User: The target is a response regulator receiver domain-containing protein from Sphingobacteriaceae, and the binder is a nanobody.

Target: MKKLIYVLEDDEDIRDILSIFFSDFDLEVKTFEDIKGFKEVMEISIPDLYILDINLPDGSGLDLADCIAAKDSTKNIPILLMSAHMNTQDISDSKFIKGFIQKPFDLYFMKEKVMELLAAS

Starting design: QVQLVESGGGLVQPGGRLRLSCAASGFTSPPLWFQWYRQSPGTERELVAAITVSRGRPDYGDSVKGRFTISRDNAKTTVYLEMNSLKPEDTATYYCSAFDSAGAYWGRGTQVTVSS

Co-folded model of the target and the binder:
């Protein structure tokens, strides 16, 4: 059974890299370049994991994580955040965020975190 | 067979500069991402810089931001790491890494030593 990952990242190269990389591990990846596109499917298709960039052209991935956590349909789905400059203390105050990846990132370290979160669900 | 060969390491004084090179060859698919890592004895490997191939977007770890610059040549076969304002803490073996659609590849590393 194939796990589904949603990736919200405005950089086209990073979206392509993550799609290609995770396809080798029997994972389905769906990417979004902005919050608007993500929200169009948020209530229609529920993934097994969200990977969200915090800084997006149309808002904050942290605010979006709050929206995900507020809905019964998605509140138990783990969220992994990506950021260049996030203080881990700020993230530790959030119960719905299960991990943090600082940019630039190691793809295999990210894979380990992703597989850990998918196995716990 | 993909090969990554680093060069340009050496001994340099604090405040000095070095330019590392990574010669990349043997890709059957275009590479997507190049990265520079470093590792000192007794520490974990640290990702210090990355550059995407298609758009050439650079990214840097906090410890080197503002001092190091990653770039690629016109032929896109060599990746560089310009290291300025070097500190003793930058002493490490530096590794070039690449990712393509088939996987990740690593060079053997080049030593950088910052010491008076």
């Amino acid at each position: 059974m194939k796990k589904l990952i949603y990736v919200l990242e405005d950089d086209e190269d990073i979206r392509d890299i993550l799609s290609i990389f995770f396809s080798d591990f029997d994972l389905e990846v769906k990417t979004f370049e902005d919050i608007k596109g993500f929200k169009e499917v948020m209530e229609i298709s529920i993934p097994d994991l969200y990977i969200l960039d915090i800084n997006l052209p149309d808002g904050s991935g942290l605010d979006l994580a709050d929206c995900i956590a507020a809905k019964d349909s998605t509140k138990n789905i783990p969220i992994l955040l990506m950021s260049a400059h996030m203080n881990t203390q700020d993230i530790s105050d959030s119960k719905f965020i299960k991990g943090f990846i600082q940019k630039p990132f190691d793809l295999y370290f990210m894979k380990e975190k992703v597989m850990e979160l998918l196995a716990a669900s | 067979q993909v090969q990554l060969v680093e060069s340009g390491g050496g001994l340099v004084q604090p405040g000095g500069r070095l330019r590392l090179s990574c010669a990349a060859s043997g890709f059957t698919s275009p590479p997507l991402w190049f990265q520079w890592y470093r590792q000192s004895p007794g520490t974990e490997r640290e990702l210090v810089a990355a550059i995407t191939v298609s758009r050439g977007r650079p990214d840097y770890g906090d410890s080197v931001k503002g001092r190091f610059t990653i770039s690629r040549d016109n032929a896109k076969t060599t990746v560089y790491l310009e290291m300025n304002s070097l500190k003793p803490e930058d002493t490490a073996t530096y590794y070039c890494s690449a990712f393509d659609s088939a996987g990740a590849y690593w060079g053997r590393g080049t030593q950088v030593t910052v010491s008076s």

How does the starting design sit on the target?

Expert: All structures and binding changes here are computed predictions, not measurements. Numbering is sequential along each chain, not an antibody scheme.

Binder Leu32 and Trp33 in CDR1 and Phe99 in CDR3 cover a mostly helical, hydrophobic patch: target Ile14, Ile17, Ile20, Phe21, Phe105 and Leu107. In CDR2, Thr52, Arg55 and Arg57 meet the acidic run of target Asp11, Glu12 and Asp13. Framework Leu47 lies against target Pro104 and Phe105, while binder Tyr37, Asp62 and Lys65 hydrogen-bond to target Asp106, Gln102 and His85, respectively.

Each variant is built on and compared with the baseline, the best design so far.

User: What happens with T52Y/F99R?

Expert: Binder Thr52 hydrogen-bonds to target Asp13, and binder Phe99 rests on target Ile17, Phe21 and Leu107. Predicted affinity is far lower, and no reliable pose emerges. Crowding at 52 or a charge in the hydrophobic patch could be responsible, but the two cannot be separated.

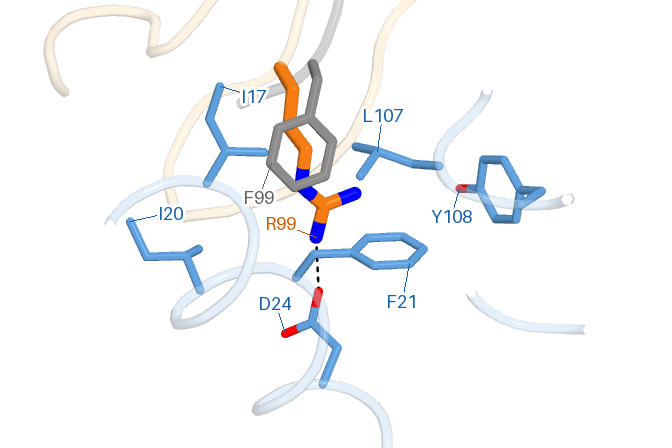
F99R beside target Ile17, Phe21 and Leu107, with the old side chain gray, the new one orange and target residues blue. Throughout, dashed lines are the polar contacts of just the one model drawn; the discussion ignores those that don't recur across predictions.

User: And R57Y?

Expert: Binder Arg57 forms a salt bridge with target Asp11, close to the like charge of target Lys103. The variant scores far below the baseline and cannot be placed with confidence. Tyrosine is neutral, so losing the charge pair is a likely cause.

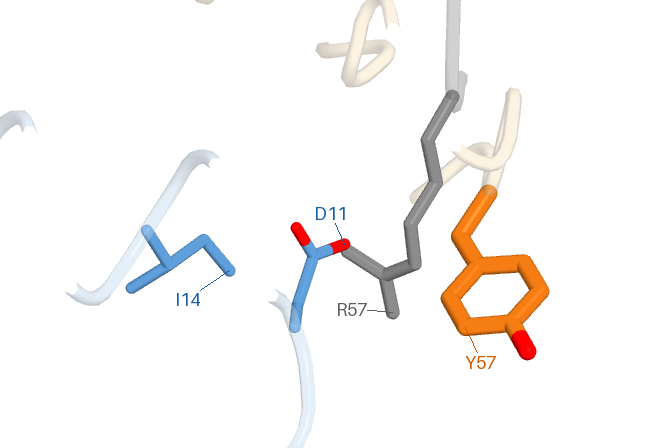
R57Y with target Asp11 and Ile14.

User: What about A104N in CDR3?

Expert: Binder Ala104 leans on target Tyr108. Predicted affinity is higher, making this the new baseline. Asn104 keeps that contact, perhaps covering more of the ring. Elsewhere, binder Tyr37 stops packing against target Asp106, and binder Arg57 is no longer near target Lys103, which may ease repulsion.

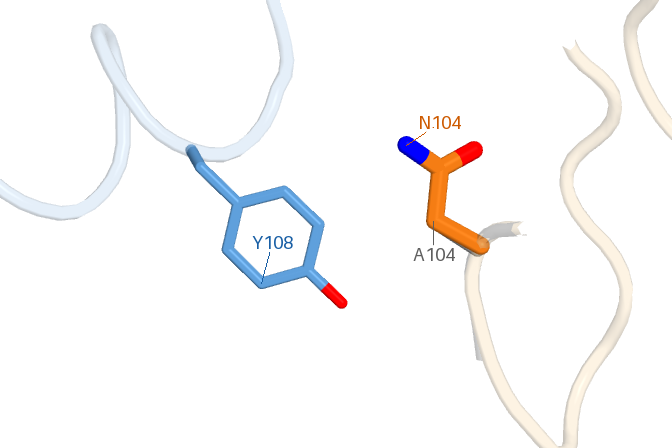
A104N next to target Tyr108.

User: How does F99Y fare?

Expert: In this baseline, binder Phe99 touches target Ile17, Ile20, Phe21 and Leu107. The variant scores above the baseline, so F99Y is carried forward with A104N. Tyr99 keeps all those contacts except Ile20. An aromatic ring still seems to suit the patch, though the contacts do not explain the gain.

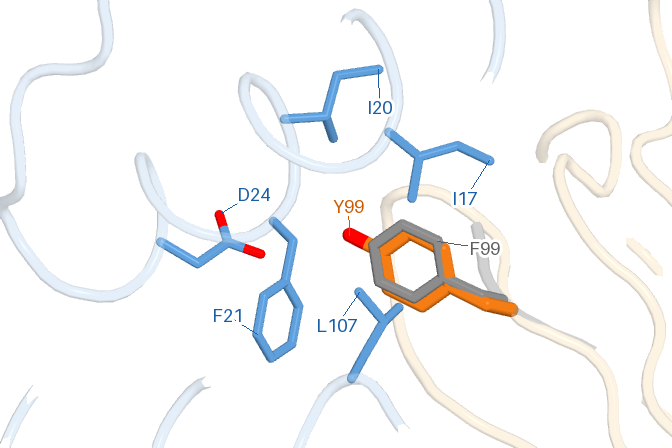
F99Y among target Ile17, Ile20, Phe21 and Leu107.

User: What does L32N/W33M do?

Expert: Binder Leu32 touches target Ile17, while binder Trp33 spans target Ile14, Ile17, Phe105 and Leu107. With both replaced, predicted affinity is far lower. There is no dependable pose. Adding polarity and removing a broad ring probably weaken the hydrophobic cover, though neither edit can be blamed alone.

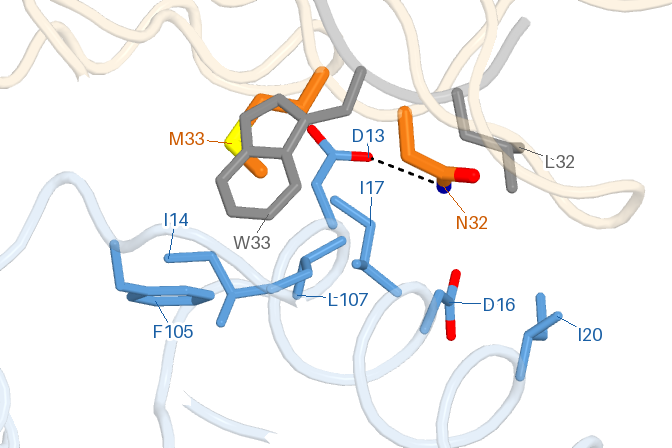
L32N/W33M with target Ile14, Ile17, Phe105 and Leu107.

User: And W33Y on its own?

Expert: This swaps the double ring over those same four target residues for a single one. It scores far below the baseline. Tyr33 keeps target Ile17 and Leu107 but loses Ile14 and Phe105, suggesting it is too small for the site. Other contacts shift too: binder Gln35 and Arg45 gain polar links to target Phe105 and Asp106, while binder Asp62 loses its bond to target Gln102.

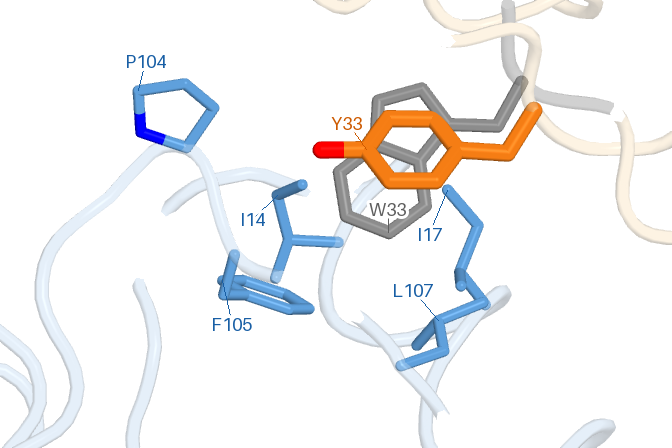
W33Y facing target Ile14, Ile17, Phe105 and Leu107.

User: What comes of L32Y/S101N?

Expert: Binder Leu32 sits on target Ile17, and Ser101 in CDR3 only grazes target Ile20 and Asp24. Predicted affinity is much lower. Yet Tyr32 reaches target Ile17, Ile20, Phe21 and Leu107, and Asn101 hydrogen-bonds to target Asp24. Binder Tyr99 loses target Ile17 and picks up target Tyr108, which binder Asn104 loses. The new contacts may come at their neighbours' expense, though neither edit is isolated.

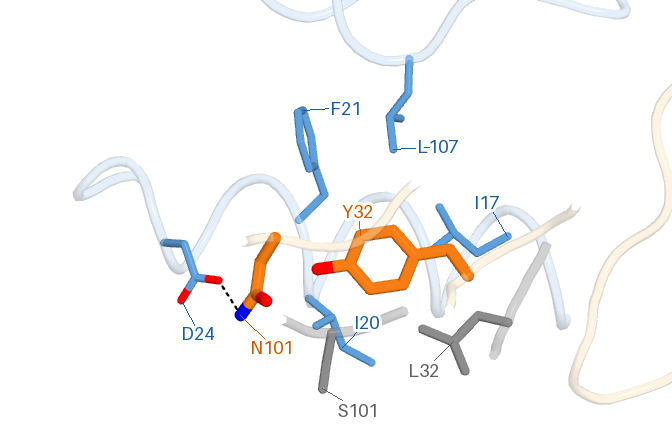
L32Y/S101N with target Ile17, Ile20, Phe21 and Asp24.

User: How about S54R?

Expert: Ser54 in CDR2 just brushes target Asp13. The variant scores below the baseline. Arg54 forms salt bridges with target Glu12, Asp13 and Asp16, so the contacts do not explain the drop. Exposed charge pairs may fail to repay the cost of shedding water and fixing a flexible side chain.

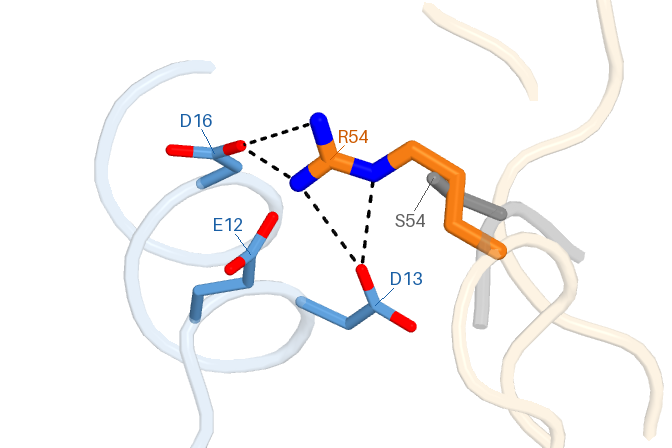
S54R near target Glu12, Asp13 and Asp16.

User: What is predicted for Y99I?

Expert: Binder Tyr99 lies across target Ile17, Phe21 and Leu107. Isoleucine leaves predicted affinity far lower, without a trustworthy pose. Being hydrophobic is apparently not enough here, since a short, branched side chain lacks a ring's reach and flat face.

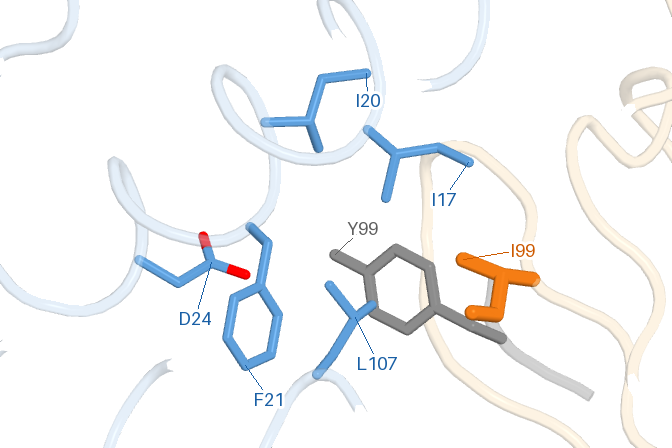
Y99I with target Ile17, Phe21 and Leu107.

User: And A50D?

Expert: Ala50 in CDR2 makes only glancing contact with target Pro104. This scores far below the baseline, and the binding position becomes uncertain. A larger, charged group probably fits badly beside the nonpolar Pro104 and Phe105 of the target.

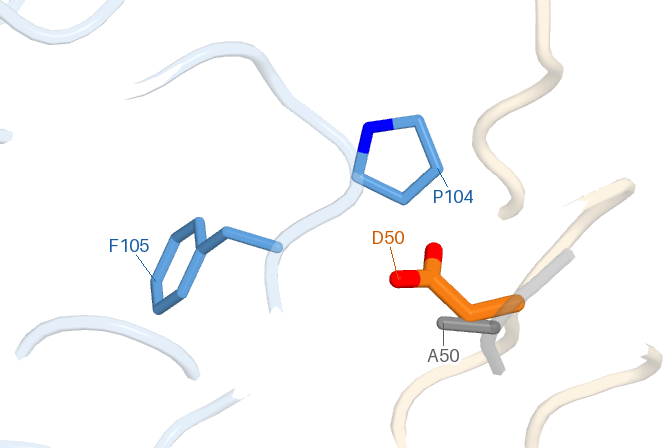
A50D beside target Pro104 and Phe105.

User: Where does Y99W land?

Expert: It replaces the binder tyrosine on target Ile17, Phe21 and Leu107. Predicted affinity is about the same, so Tyr99 stays. Trp99 holds those contacts and adds target Ile20. The site seems to accept different aromatic rings without rewarding the extra size.

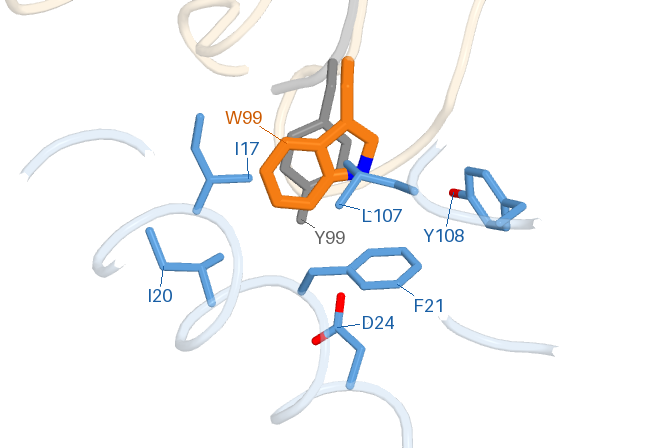
Y99W among target Ile17, Ile20, Phe21 and Leu107.

User: What about S101D?

Expert: Binder Ser101 sits at the fringe of target Ile20 and Asp24. The variant scores below the baseline. Asp101 touches them just as lightly, so it gains nothing and may be repelled by the target's Asp24.

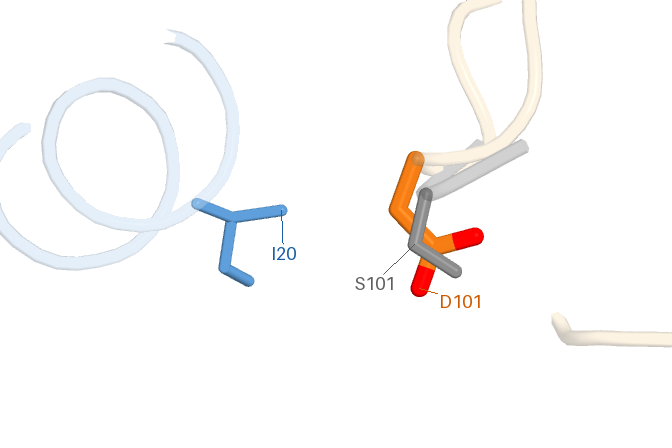
S101D near target Ile20.

User: How does T52P do?

Expert: Binder Thr52 both presses against and hydrogen-bonds to target Asp13. Predicted affinity is far lower, with no convincing pose. Proline cannot donate a hydrogen bond and constrains the backbone, so it may cost both that link and the shape of CDR2.

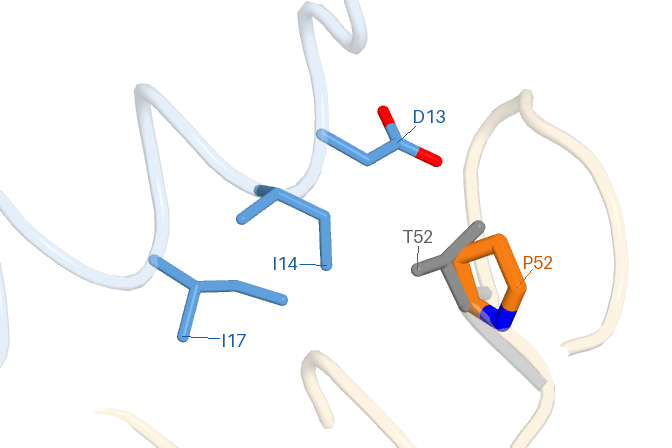
T52P laid onto the baseline's pose, with target Asp13, Ile14 and Ile17.

User: And L32V/A50V?

Expert: Binder Leu32 contacts target Ile17, and binder Ala50 skims target Pro104. The pair scores far below the baseline and yields no reliable placement. Valine might be too short at 32 or too bulky at 50, and this variant cannot tell which.

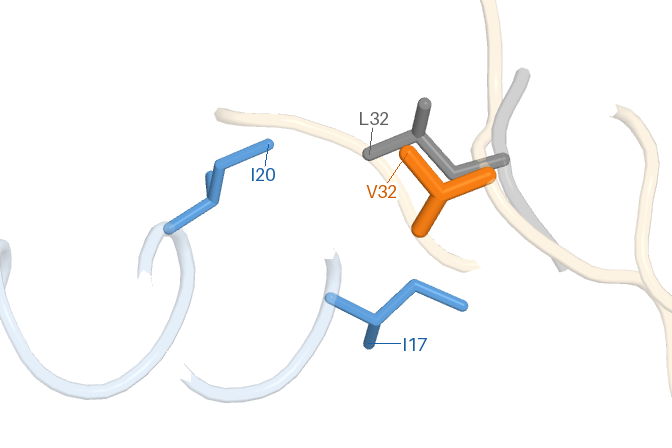
L32V laid onto the baseline's pose, with target Ile17 and Ile20.

User: What happens with W33L?

Expert: Binder Trp33 bridges target Ile14 and Ile17 to target Phe105 and Leu107. With leucine, predicted affinity is much lower, and the pose is unresolved. Together with W33Y, this suggests that the site needs tryptophan's breadth, beyond simply an aromatic or greasy group.

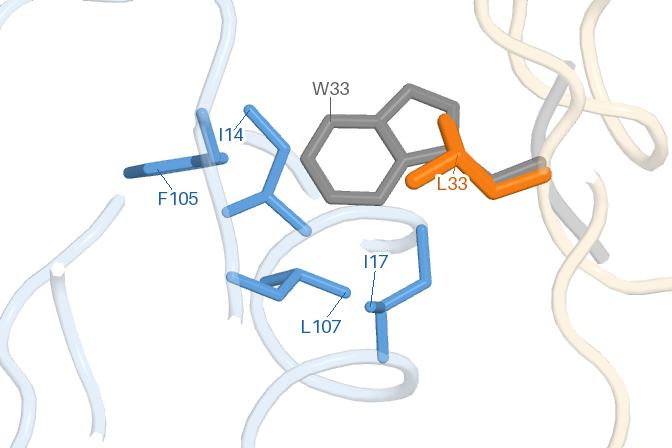
W33L with target Ile14, Ile17, Phe105 and Leu107.

User: What does N104D give?

Expert: Binder Asn104 rests against target Tyr108. The variant scores far below the baseline. Asp104 keeps that contact, and binder Gln35 gains a hydrogen bond to the backbone of target Phe105, so the contacts offer no explanation. Since the shape hardly changes, the negative charge is the likely problem on this acidic target.

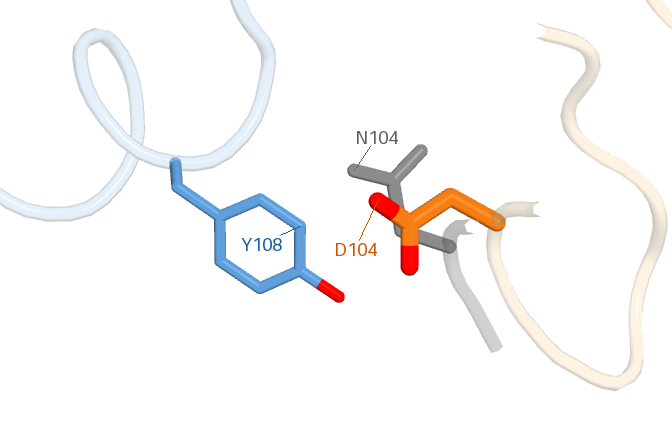
N104D beside target Tyr108.

User: How about R55G?

Expert: Binder Arg55 forms a salt bridge with target Glu12 and lies against target Asp13, with a backbone hydrogen bond there. Predicted affinity is essentially unchanged, and the baseline keeps Arg55. Gly55 scarcely reaches Asp13, and binder Arg57 stops packing against target Asp11. However, binder Ser54 now hydrogen-bonds to target Asp13 and binder Thr52 touches target Ile14, which may compensate.

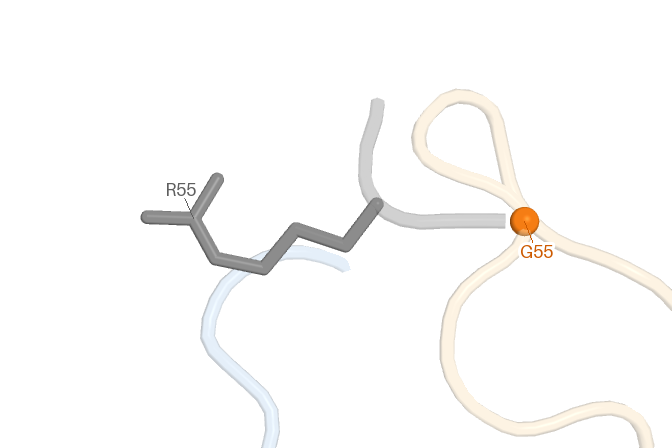
R55G, with the old binder laid onto the new pose and no target residue close enough to draw.

User: And N104L?

Expert: This removes the binder amide lying against target Tyr108. It scores far below the baseline, with no dependable pose. Given that alanine is tolerated and asparagine preferred, the position may want something compact and uncharged, and leucine may be too bulky or nonpolar.

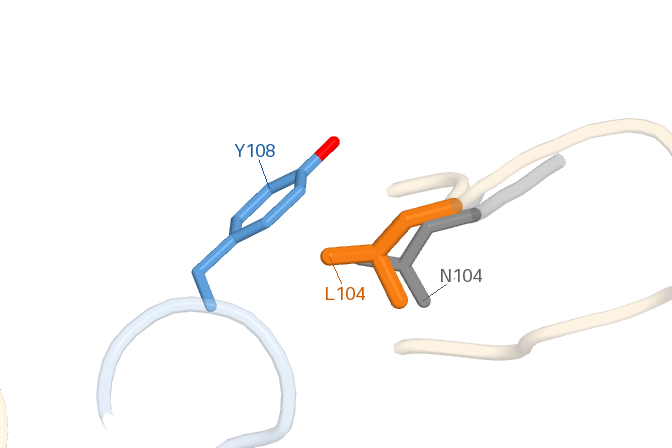
N104L next to target Tyr108.

User: What is the result for S54R/P58A?

Expert: Binder Ser54 lightly touches target Asp13, and Pro58, also in CDR2, has no consistent target contact. Predicted affinity is higher, and both edits join the baseline. Arg54 only grazes target Glu12, Asp13 and Asp16, and Ala58 still makes no lasting contact. Binder Arg57 gains a salt bridge with target Glu9, though it again nears target Lys103. Because S54R alone lowers predicted affinity, P58A makes the difference in this pairing, perhaps by letting the loop reposition Arg57. Its effect without S54R is unknown.

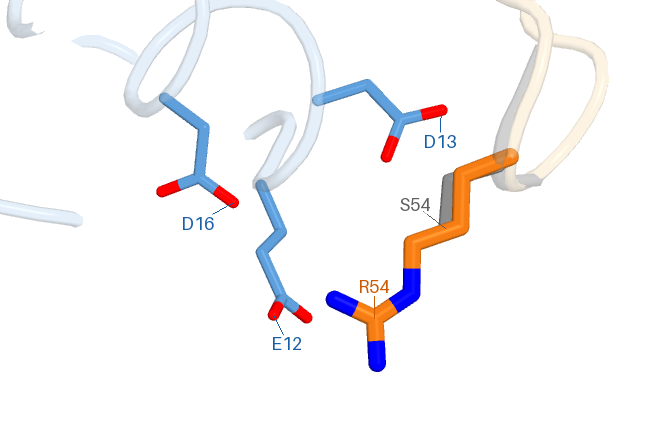
S54R with target Glu12, Asp13 and Asp16.

User: Which design is best overall?

Expert: The one carrying S54R/P58A/F99Y/A104N. It scores far above the starting design, and its interface is predicted with confidence.

Final design: QVQLVESGGGLVQPGGRLRLSCAASGFTSPPLWFQWYRQSPGTERELVAAITVRRGRADYGDSVKGRFTISRDNAKTTVYLEMNSLKPEDTATYYCSAYDSAGNYWGRGTQVTVSS

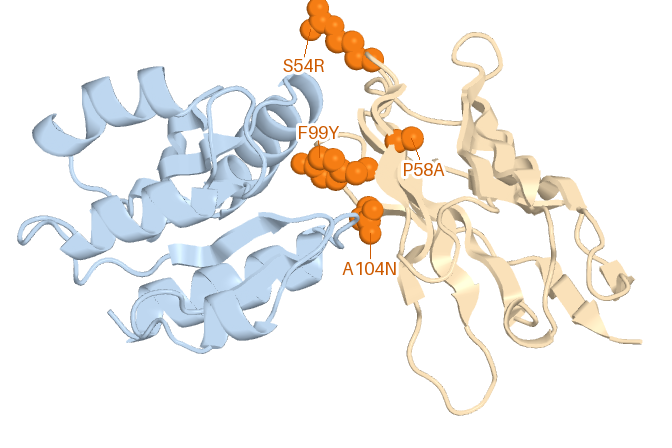
The whole final complex, with the target pale blue, the binder pale orange and side chains that differ from the start as orange spheres.

User: What does this target want from a binder?

Expert: The predictions favor aromatic cover of its hydrophobic patch. That means tryptophan at binder position 33, spanning target Ile14, Ile17, Phe105 and Leu107, and tyrosine or tryptophan at 99, over target Ile17, Phe21 and Leu107. Binder Leu32 adds to that cover, although it is only ever changed alongside another residue.

At the acidic edge, they favor binder Thr52 bonding to target Asp13 and binder Arg57 pairing with target Glu9 and Asp11, with Arg54 and Ala58 taken together. Binder Arg55 appears dispensable. Against target Tyr108, a small neutral amide does best at binder position 104. Binder Tyr37, Leu47, Asp59 and Asp62 hold the target stretch from Gln102 to Asp106, but no edit tests them.

The predictions argue against smaller side chains at binder position 33, non-aromatic ones at 99, proline at 52, tyrosine at 57, leucine at 104, and negative charge at 50, 101 or 104. Extra contacts or salt bridges alone are no assurance of higher predicted affinity.